The target is a protein encoded in Photorhabdus luminescens subsp. laumondii TTO1 complete genome segment 17/17, and the sequence used here may be one domain of it: MINEQDIYERIKQVLANAPRNQYTAELHLQMIKYADELKNITAKDFCEGVGLTQSFGTEFSKMRNLTQRLKTAGLNTDLL
The starting binder is an antibody Fv, with its heavy chain marked H: and its light chain marked L:, each numbered sequentially from its first residue: VH: QVQLVQSGAEVKKPGSSVKVSCKASGGTSIYSSVGWVRQAPGQGLEWMGVIKLINGAADYPQRFQGRVTITADESTATAYMELRSLRSDDTAVYYCARTPPNTVGPDIYAYWGQGTLVTVSS VL: DIQMTQSPSSLSASVGDRVTITCRASDMVYYFLNWYQHKPGEAPKLLIYSASYLQTGVPSRFSGSGSGTDFTLTINNLQPEDFATYYCQQDYSEYISFGGGTKVEIK

Predicted structure:
């Protein structure tokens, strides 16, 4: 079972290293990557855990809602 | 509280270079970025570039590409901005600015240095 | 590059007034928009981040709104210390840009 704090730290690392023109794309990909592991986490807790402003809460909810359909279409989240 | 202290005012001749330092104290983080912003007399704020502390990657607007270099030394918590081939229209107050240590993401400049006046005259 | 256009470039107001400043982006910046106050002889000060969030220590008479390309900074009950130049800044693009500034002057 993946620890939520470990997930938040992994996301922080990826975002901090992302090229500036890829930040939003990378954020969305990370939200999709961990959607299943974070399915019971509130958008508020996600933003606080990663160190994001609360404006990203809506983005988190949207990406989580999309993930199952993307996986059914063949997305392998382990490769994100 | 993060505090940023910049090096002192400089008077330079056209064609020379200037290197301004920006030392941070208080809770710093590798997740922060350090940006540089200047204001020439009677003008607005102008972004000069940014460095990411986690990996040292720097980005510059095209108008400064080739003339500006931004670096950081994490051991001394100090960032530097060097502007080369100075012209009289480079006379300005130069500010460093930092993103918060507890936020990863876009460049929200929450902390600012006191400013460094660089005067370029013959 | 994304250009930020502020309006008006200057305005005159009295203590107690409500002041509204607009900022328009030349391309989509979503909510990646910050507002700064700048007074002569001082460093810029962050007021609003992510379009509408008030920075710690900033009086609640300041507020921000908007998303996408059109943004507004509102100062209610203008105080003597609010006479300054205000700048919007987008941080969505690879290259950050500031608006041209709005100078708020005492009438």
């Amino acid at each position: 079972m993946i620890n939520e704090q470990d997930i938040y730290e992994r996301i922080k690392q990826v975002l901090a290293n992302a090229p500036r023109n890829q930040y939003t794309a990378e954020l969305h990909l990370q939200m999709i990557k961990y959607a299943d592991e974070l399915k019971n986490i509130t958008a508020k807790d996600f933003c606080e855990g990663v160190g994001l402003t609360q404006s990203f809460g809506t983005e988190f909810s949207k990406m989580r809602n999309l993930t199952q359909r993307l996986k059914t279409a063949g997305l392998n989240t382990d490769l994100l | 509280q993060v505090q940023l202290v910049q090096s002192g005012a400089e008077v330079k001749k056209p064609g020379s270079s200037v290197k301004v330092s920006c030392k941070a104290s208080g809770g710093t983080s590798i997740y922060s970025s350090v940006g540089w912003v200047r204001q020439a007399p009677g003008q607005g704020l102008e972004w000069m570039g940014v460095i990411k502390l986690i990996n040292g990657a720097a980005d510059y607007p095209q108008r400064f590409q080739g003339r500006v270099t931004i670096t950081a030394d994490e051991s001394t918590a100090t960032a530097y901005m060097e502007l080369r081939s100075l012209r009289s229209d480079d006379t300005a107050v130069y500010y460093c600015a930092r993103t918060p240590p507890n936020t990863v993401g876009p460049d929200i400049y929450a902390y600012w240095g006191q400013g460094t006046l660089v005067t370029v005259s013959s | 590059d994304i250009q930020m256009t502020q309006s008006p470039s200057s305005l005159s107001a009295s203590v107690g007034d409500r002041v509204t400043i607009t900022c328009r982006a030349s391309d989509m910046v979503y909510y990646f928009l910050n507002w700064y106050q700048h007074k002569p002889g001082e460093a810029p000060k962050l007021l609003i981040y992510s379009a509408s969030y008030l920075q710690t220590g900033v009086p609640s008479r300041f507020s921000g709104s908007g998303s996408g390309t059109d943004f507004t900074l509102t100062i209610n009950n203008l105080q003597p210390e609010d006479f300054a130049t205000y700048y919007c800044q987008q941080d969505y693009s690879e290259y950050i840009s500031f608006g041209g500034g709005t100078k708020v002057e005492i009438k």

All structures and all verdicts on binding in this text come from computation; nothing here has been measured.

**Mutant 1: H:K52->R**

The first swap, H:K52->R, lies in CDR-H2. In the starting design the side chain of H:K52 hydrogen-bonds to the backbone of target A16 and A18, where a helix gives way to a loop. The swap keeps the positive charge but brings a larger, flatter head group.

The predicted effect is neutral, and H:K52 stays. In the model H:R52 keeps the hydrogen bond to the backbone of A18, loses the one to A16 and gains packing against target P19. It also sits close to target R20, a residue of like charge. A plausible reading is that the new packing is offset by the lost hydrogen bond and the repulsion.

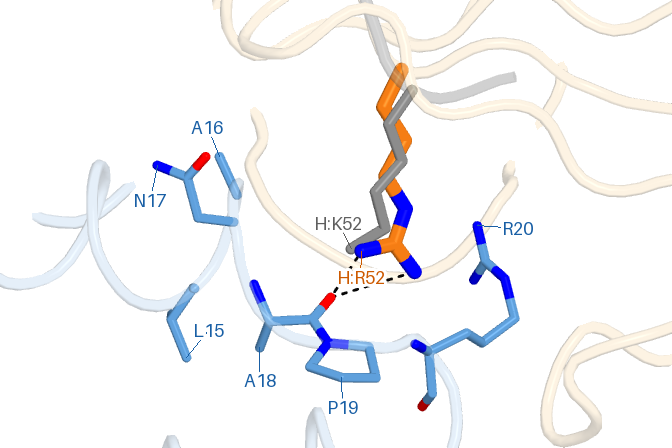
Close-up of H:K52->R, with the old side chain in gray, the new one in orange and target residues L15, A16, N17, A18, P19 and R20 in blue. Dashes in these pictures mark polar contacts in a single prediction; the text counts only contacts that most of the models share.

**Mutant 2: H:T103->L**

This swap is in CDR-H3, where H:T103 makes only marginal contact with target G51. H:T103->L replaces a small, partly polar side chain with a larger, wholly hydrophobic one.

The mutant is a better predicted binder than the starting design, and H:L103 is carried forward. The leucine now packs against target L52, in the loop between two helices. Burying one hydrophobic side chain against another probably accounts for the gain, which comes even though a few light-chain contacts drop out of the model elsewhere.

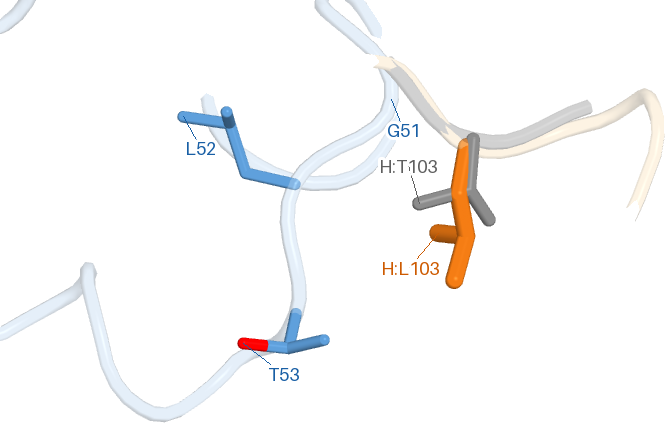
Close-up of H:T103->L with target residues G51, L52 and T53.

**Mutant 3: H:S33->R with L:F32->D**

Two swaps come together here. H:S33->R is in CDR-H1, at a position with no steady contact to the target. L:F32->D is in CDR-L1, where the phenylalanine packs against target Y23 and F56, two aromatic residues.

The modelled interaction is neither stronger nor weaker than in the best design so far, so both original residues remain. H:R33 finds no steady partner either. L:D32 gives up the aromatic packing and comes only marginally near target R20, while L:E94 gains some packing on that same arginine. An acid near R20 may partly compensate for the lost packing, but with two swaps made at once the separate effects cannot be told apart.

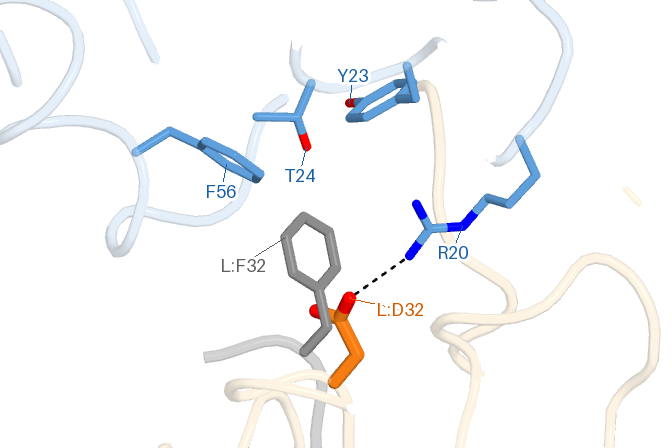
Close-up of L:F32->D with target residues R20, Y23, T24 and F56.

**Mutant 4: L:S50->N**

L:S50, in CDR-L2, hydrogen-bonds to target T53 and packs against it. L:S50->N offers a longer side chain that is still polar and uncharged.

The modelled interface is essentially unchanged, and the serine stays in the best design so far. L:N50 repeats what L:S50 does, with a hydrogen bond to T53 and packing on the same residue. The extra length brings no new partner, which fits the flat result.

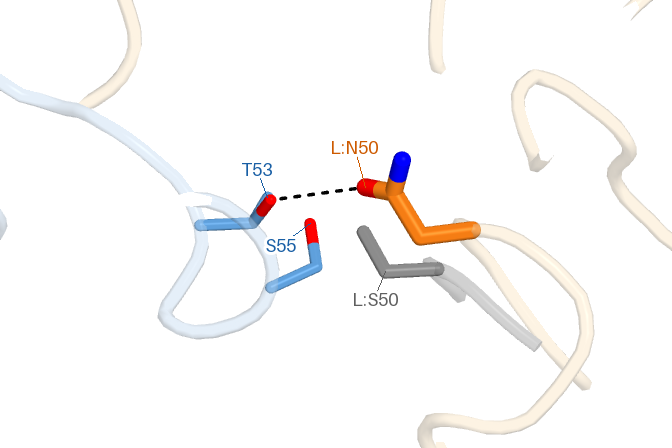
Close-up of L:S50->N with target residues T53 and S55.

**Mutant 5: L:S50->D**

The same position is changed again, this time to an acid. The residue being replaced is still L:S50, with its hydrogen bond to target T53 and its packing there. L:S50->D adds length, as asparagine does, and also a negative charge.

Here the predicted effect is positive, and L:D50 joins the best design so far. The aspartate hydrogen-bonds to both T53 and S55 of the target and packs against both. A charged carboxylate is a strong hydrogen-bond acceptor, so a site with two target hydroxyl groups probably suits it better than it suits the neutral amide of asparagine. H:V50 also gains packing on target R20 in this model.

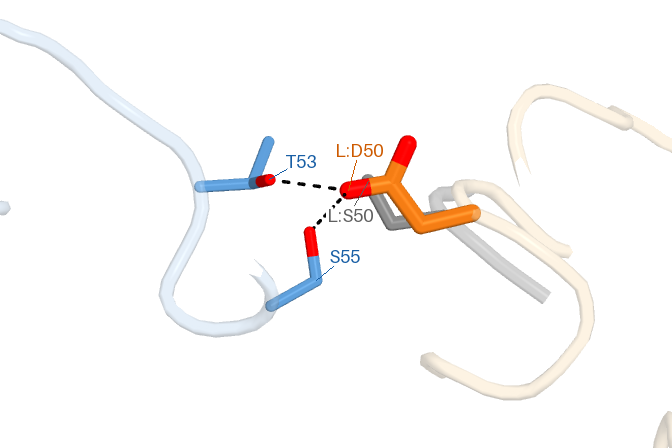
Close-up of L:S50->D with target residues T53 and S55.

**Mutant 6: H:Y31->W**

H:Y31, in CDR-H1, hydrogen-bonds to target E9 and Q13 and packs against K12, Q13 and A16 along one helix. H:Y31->W keeps a large aromatic ring but removes the tyrosine hydroxyl.

The mutant is a poorer predicted binder, and H:Y31 is kept. The tryptophan still packs against K12, Q13 and A16, but both hydrogen bonds are gone. Their loss is the likeliest reason for the decline, since the packing at this position survives. Some heavy-chain contacts with R20 and A16 also disappear, and they may contribute.

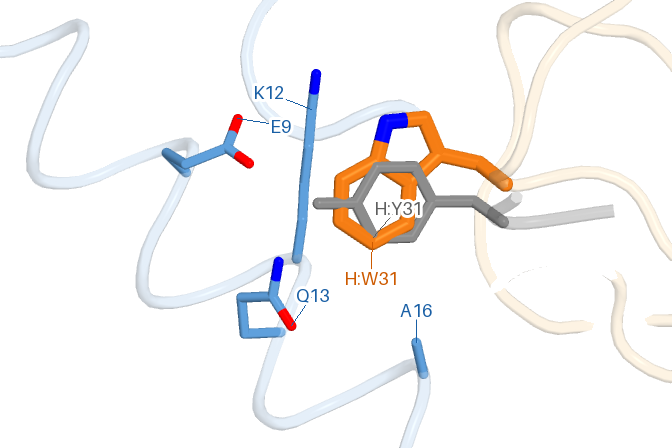
Close-up of H:Y31->W with target residues E9, K12, Q13 and A16.

**Mutant 7: L:Y92->N**

L:Y92 belongs to CDR-L3 but has no steady contact with the target. L:Y92->N exchanges a bulky aromatic residue for a small polar one.

The modelled interface improves, and L:N92 is carried forward. The asparagine does not touch the target either, so any benefit must be indirect. In the new model the neighboring L:D91 forms a salt bridge with target R20, and H:V104 shifts some of its packing from A16 to V50. Whether these changes cause the improvement is uncertain; the contacts of residue 92 itself do not explain it.

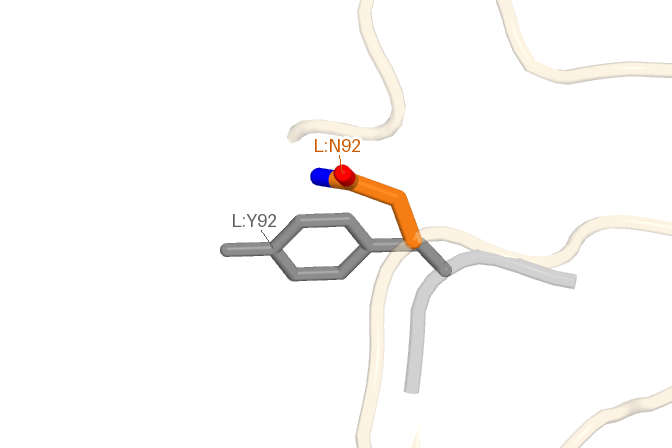
Close-up of L:Y92->N, where no target residue is close enough to be drawn.

**Mutant 8: L:D50->I**

This mutant returns to CDR-L2, where L:D50 now hydrogen-bonds to target T53 and S55 and packs on both. L:D50->I puts a branched hydrophobic side chain in its place.

The modelled interaction becomes much weaker, and L:D50 stays. Isoleucine cannot form side-chain hydrogen bonds, and it makes only slight contact with T53 and S55. Placing a greasy group opposite two hydroxyl-bearing residues probably leaves their polar groups unsatisfied. A new salt bridge between H:D59 and target R20 does not rescue the prediction.

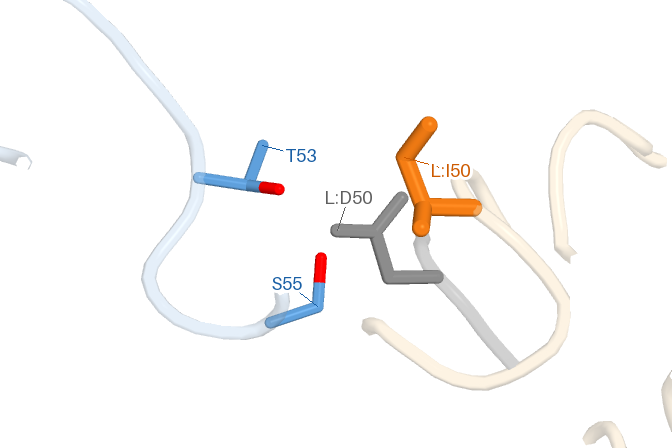
Close-up of L:D50->I with target residues T53 and S55.

**Mutant 9: H:I54->M with H:V104->Q**

Two heavy-chain swaps are combined. H:I54->M is in CDR-H2, where the isoleucine packs against target A16 and N17. H:V104->Q is in CDR-H3, where the valine packs against K12, L15, V50 and G51 while its backbone hydrogen-bonds to Y23 and G51.

The predicted effect is negative, and neither swap is kept. H:M54 packs on Q13 and A16 instead. H:Q104 retains packing on K12, V50 and G51 and the backbone link to G51, but it loses target L15. Putting a polar amide in a largely hydrophobic setting is a reasonable suspect, although the pairing means that the blame cannot be assigned to either swap.

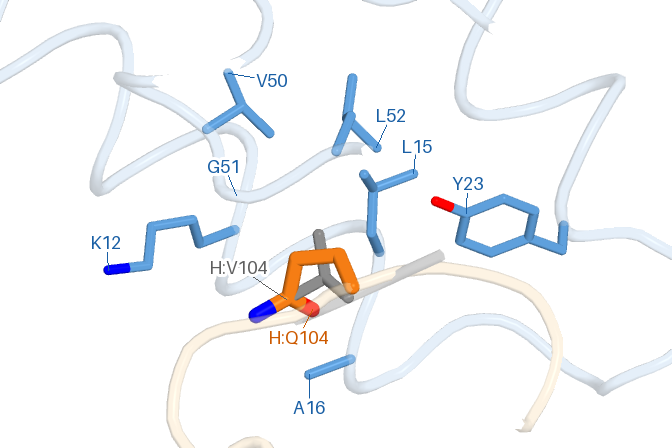
Close-up of H:V104->Q with target residues K12, L15, A16, Y23, V50, G51 and L52.

**Mutant 10: H:V104->W**

The same CDR-H3 position is now changed alone. H:V104, with the packing and backbone hydrogen bonds just described, is replaced by the largest natural side chain in H:V104->W.

The modelled interface deteriorates sharply, and the valine is retained. Curiously, the tryptophan has plenty of contacts: it packs against K12, A16, Y23, V50 and G51 and hydrogen-bonds to the backbone of V50. It does lose L15. Contact alone therefore does not explain the result; excess bulk in a space that suits valine is a tentative explanation.

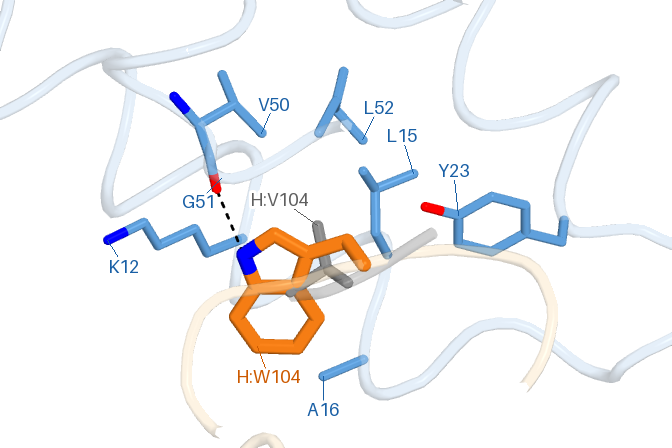
Close-up of H:V104->W with target residues K12, L15, A16, Y23, V50, G51 and L52.

**Mutant 11: L:Y31->F with L:D91->Y**

Two light-chain swaps arrive together. L:Y31, in CDR-L1, hydrogen-bonds to the backbone of target S55 and packs on that residue; L:Y31->F removes its hydroxyl. L:D91, in CDR-L3, holds the salt bridge with target R20, which L:D91->Y takes away.

The pair makes a better predicted binder, and both swaps enter the best design so far. L:F31 packs against S55 and also F56, an aromatic neighbor that suits a phenylalanine ring. L:Y91 has no steady contact with the target. The added aromatic packing may outweigh the lost polar contacts, but no mutant separates the two swaps, so the credit remains shared.

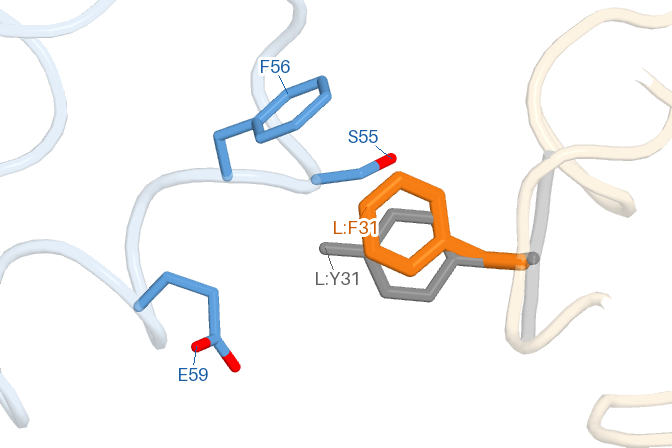
Close-up of L:Y31->F with target residues S55, F56 and E59.

**Mutant 12: H:V34->G with L:D50->S**

H:V34->G is in CDR-H1, at a position without steady target contact. L:D50->S restores the original serine in CDR-L2 in place of the aspartate that hydrogen-bonds to, and packs on, target T53 and S55.

This combination is a poorer predicted binder, so H:V34 and L:D50 remain. L:S50 still hydrogen-bonds to both target residues but no longer packs on them. The smaller, uncharged side chain may hold the site less firmly. The glycine, which makes no contact of its own, could also contribute by loosening its loop.

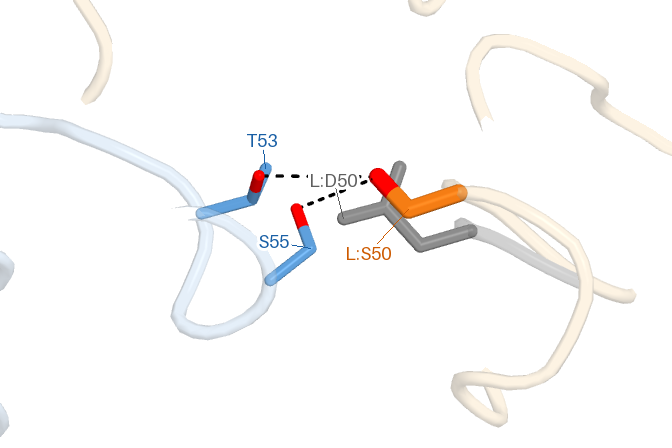
Close-up of L:D50->S with target residues T53 and S55.

**Mutant 13: H:D107->G**

H:D107, in CDR-H3, forms a salt bridge with target R20. H:D107->G removes the whole side chain, and the charge with it.

The modelled interaction gets weaker, and the aspartate stays. H:G107 has no steady contact with the target, and H:V50 also loses its packing on R20. Leaving the arginine without this acidic partner is the most direct explanation.

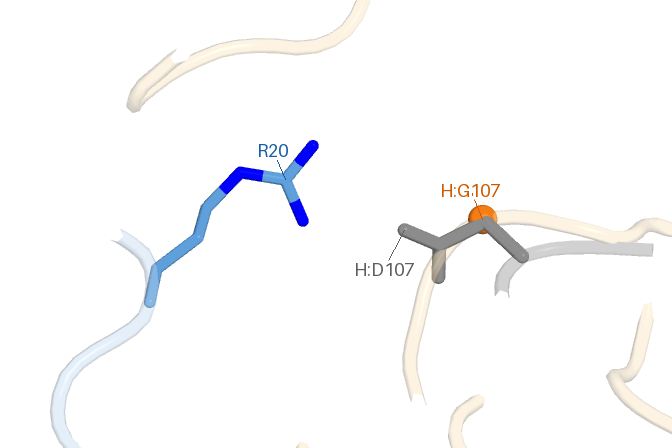
Close-up of H:D107->G with target residue R20.

**Mutant 14: H:P101->E**

H:P101 is in CDR-H3 but has no steady contact with the target. H:P101->E swaps a rigid, neutral residue for a flexible, negatively charged one.

No real change is predicted, and the proline is kept. The glutamate finds no steady target partner either, which is consistent with a position that has little direct say in binding.

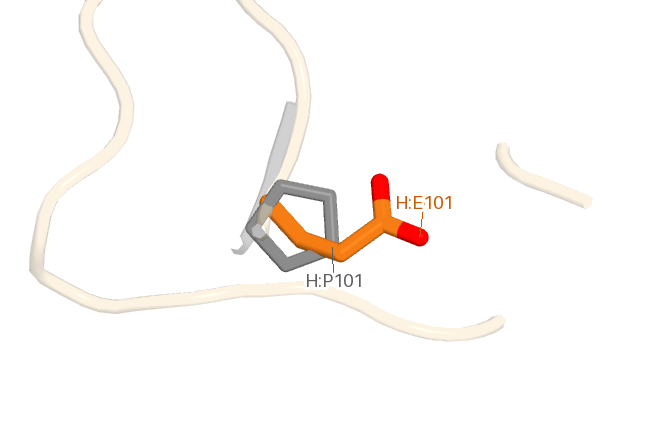
Close-up of H:P101->E, where no target residue is close enough to be drawn.

**Mutant 15: L:Y53->S**

L:Y53, in CDR-L2, makes only slight contact with target Q54 and S55 in the best design so far. L:Y53->S cuts the large aromatic side chain down to a small hydroxyl-bearing one.

The prediction stays level, and L:Y53 is not replaced. L:S53 keeps a slight contact with S55 alone. Since the tyrosine contributes little contact here, there is little for the swap to lose.

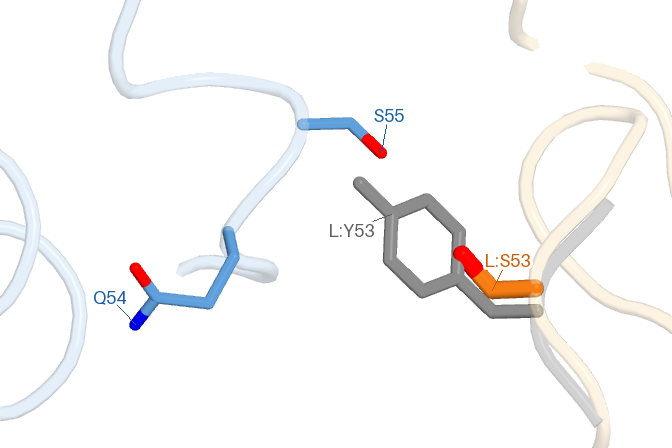
Close-up of L:Y53->S with target residues Q54 and S55.

**The resulting design and what the target favors**

The overall best is the design from mutant 11. It carries H:T103->L, L:S50->D, L:Y92->N, L:Y31->F and L:D91->Y, and is predicted to bind far better than the starting design: VH: QVQLVQSGAEVKKPGSSVKVSCKASGGTSIYSSVGWVRQAPGQGLEWMGVIKLINGAADYPQRFQGRVTITADESTATAYMELRSLRSDDTAVYYCARTPPNLVGPDIYAYWGQGTLVTVSS VL: DIQMTQSPSSLSASVGDRVTITCRASDMVYFFLNWYQHKPGEAPKLLIYDASYLQTGVPSRFSGSGSGTDFTLTINNLQPEDFATYYCQQYNSEYISFGGGTKVEIK

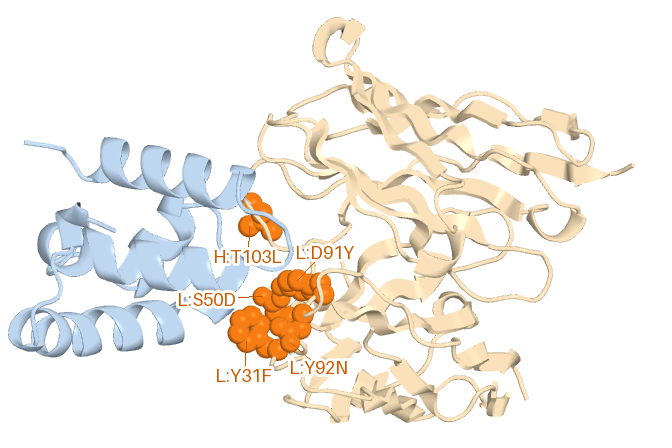
The whole final complex, with the target in pale blue, the binder in pale orange and the side chains that differ from the start shown as orange spheres.

The predictions favor a binder that matches each patch of this target with its own chemistry. Along the first helix of the site, H:31 does best as tyrosine, which packs on the helix and hydrogen-bonds to E9 and Q13; tryptophan keeps the packing but not the hydrogen bonds. At H:104, a compact hydrophobic residue such as valine suits the surface formed by K12, L15 and A16. Tryptophan is strongly disfavored there, and glutamine is doubtful, having been tried only alongside another swap.

At the loop of G51, L52 and T53, H:103 favors leucine over threonine. Next to it, L:50 wants an acid facing T53 and S55: asparagine brings no gain over serine, and isoleucine is much worse. Target R20 favors an acidic partner at H:107, though not every salt bridge to it is essential, since L:D91 is lost in a pair of swaps that improves the prediction. Phenylalanine at L:31, close to F56, is promising but untested on its own.

Other positions appear tolerant. H:52 accepts lysine or arginine, and H:101 and L:53 can change with little predicted effect. L:92 is a reminder that a residue without target contact can still matter, for reasons the contacts do not settle. What to avoid, then, is a hydrophobic side chain at L:50, excess bulk at H:104, and the loss of the polar groups at H:31 and H:107.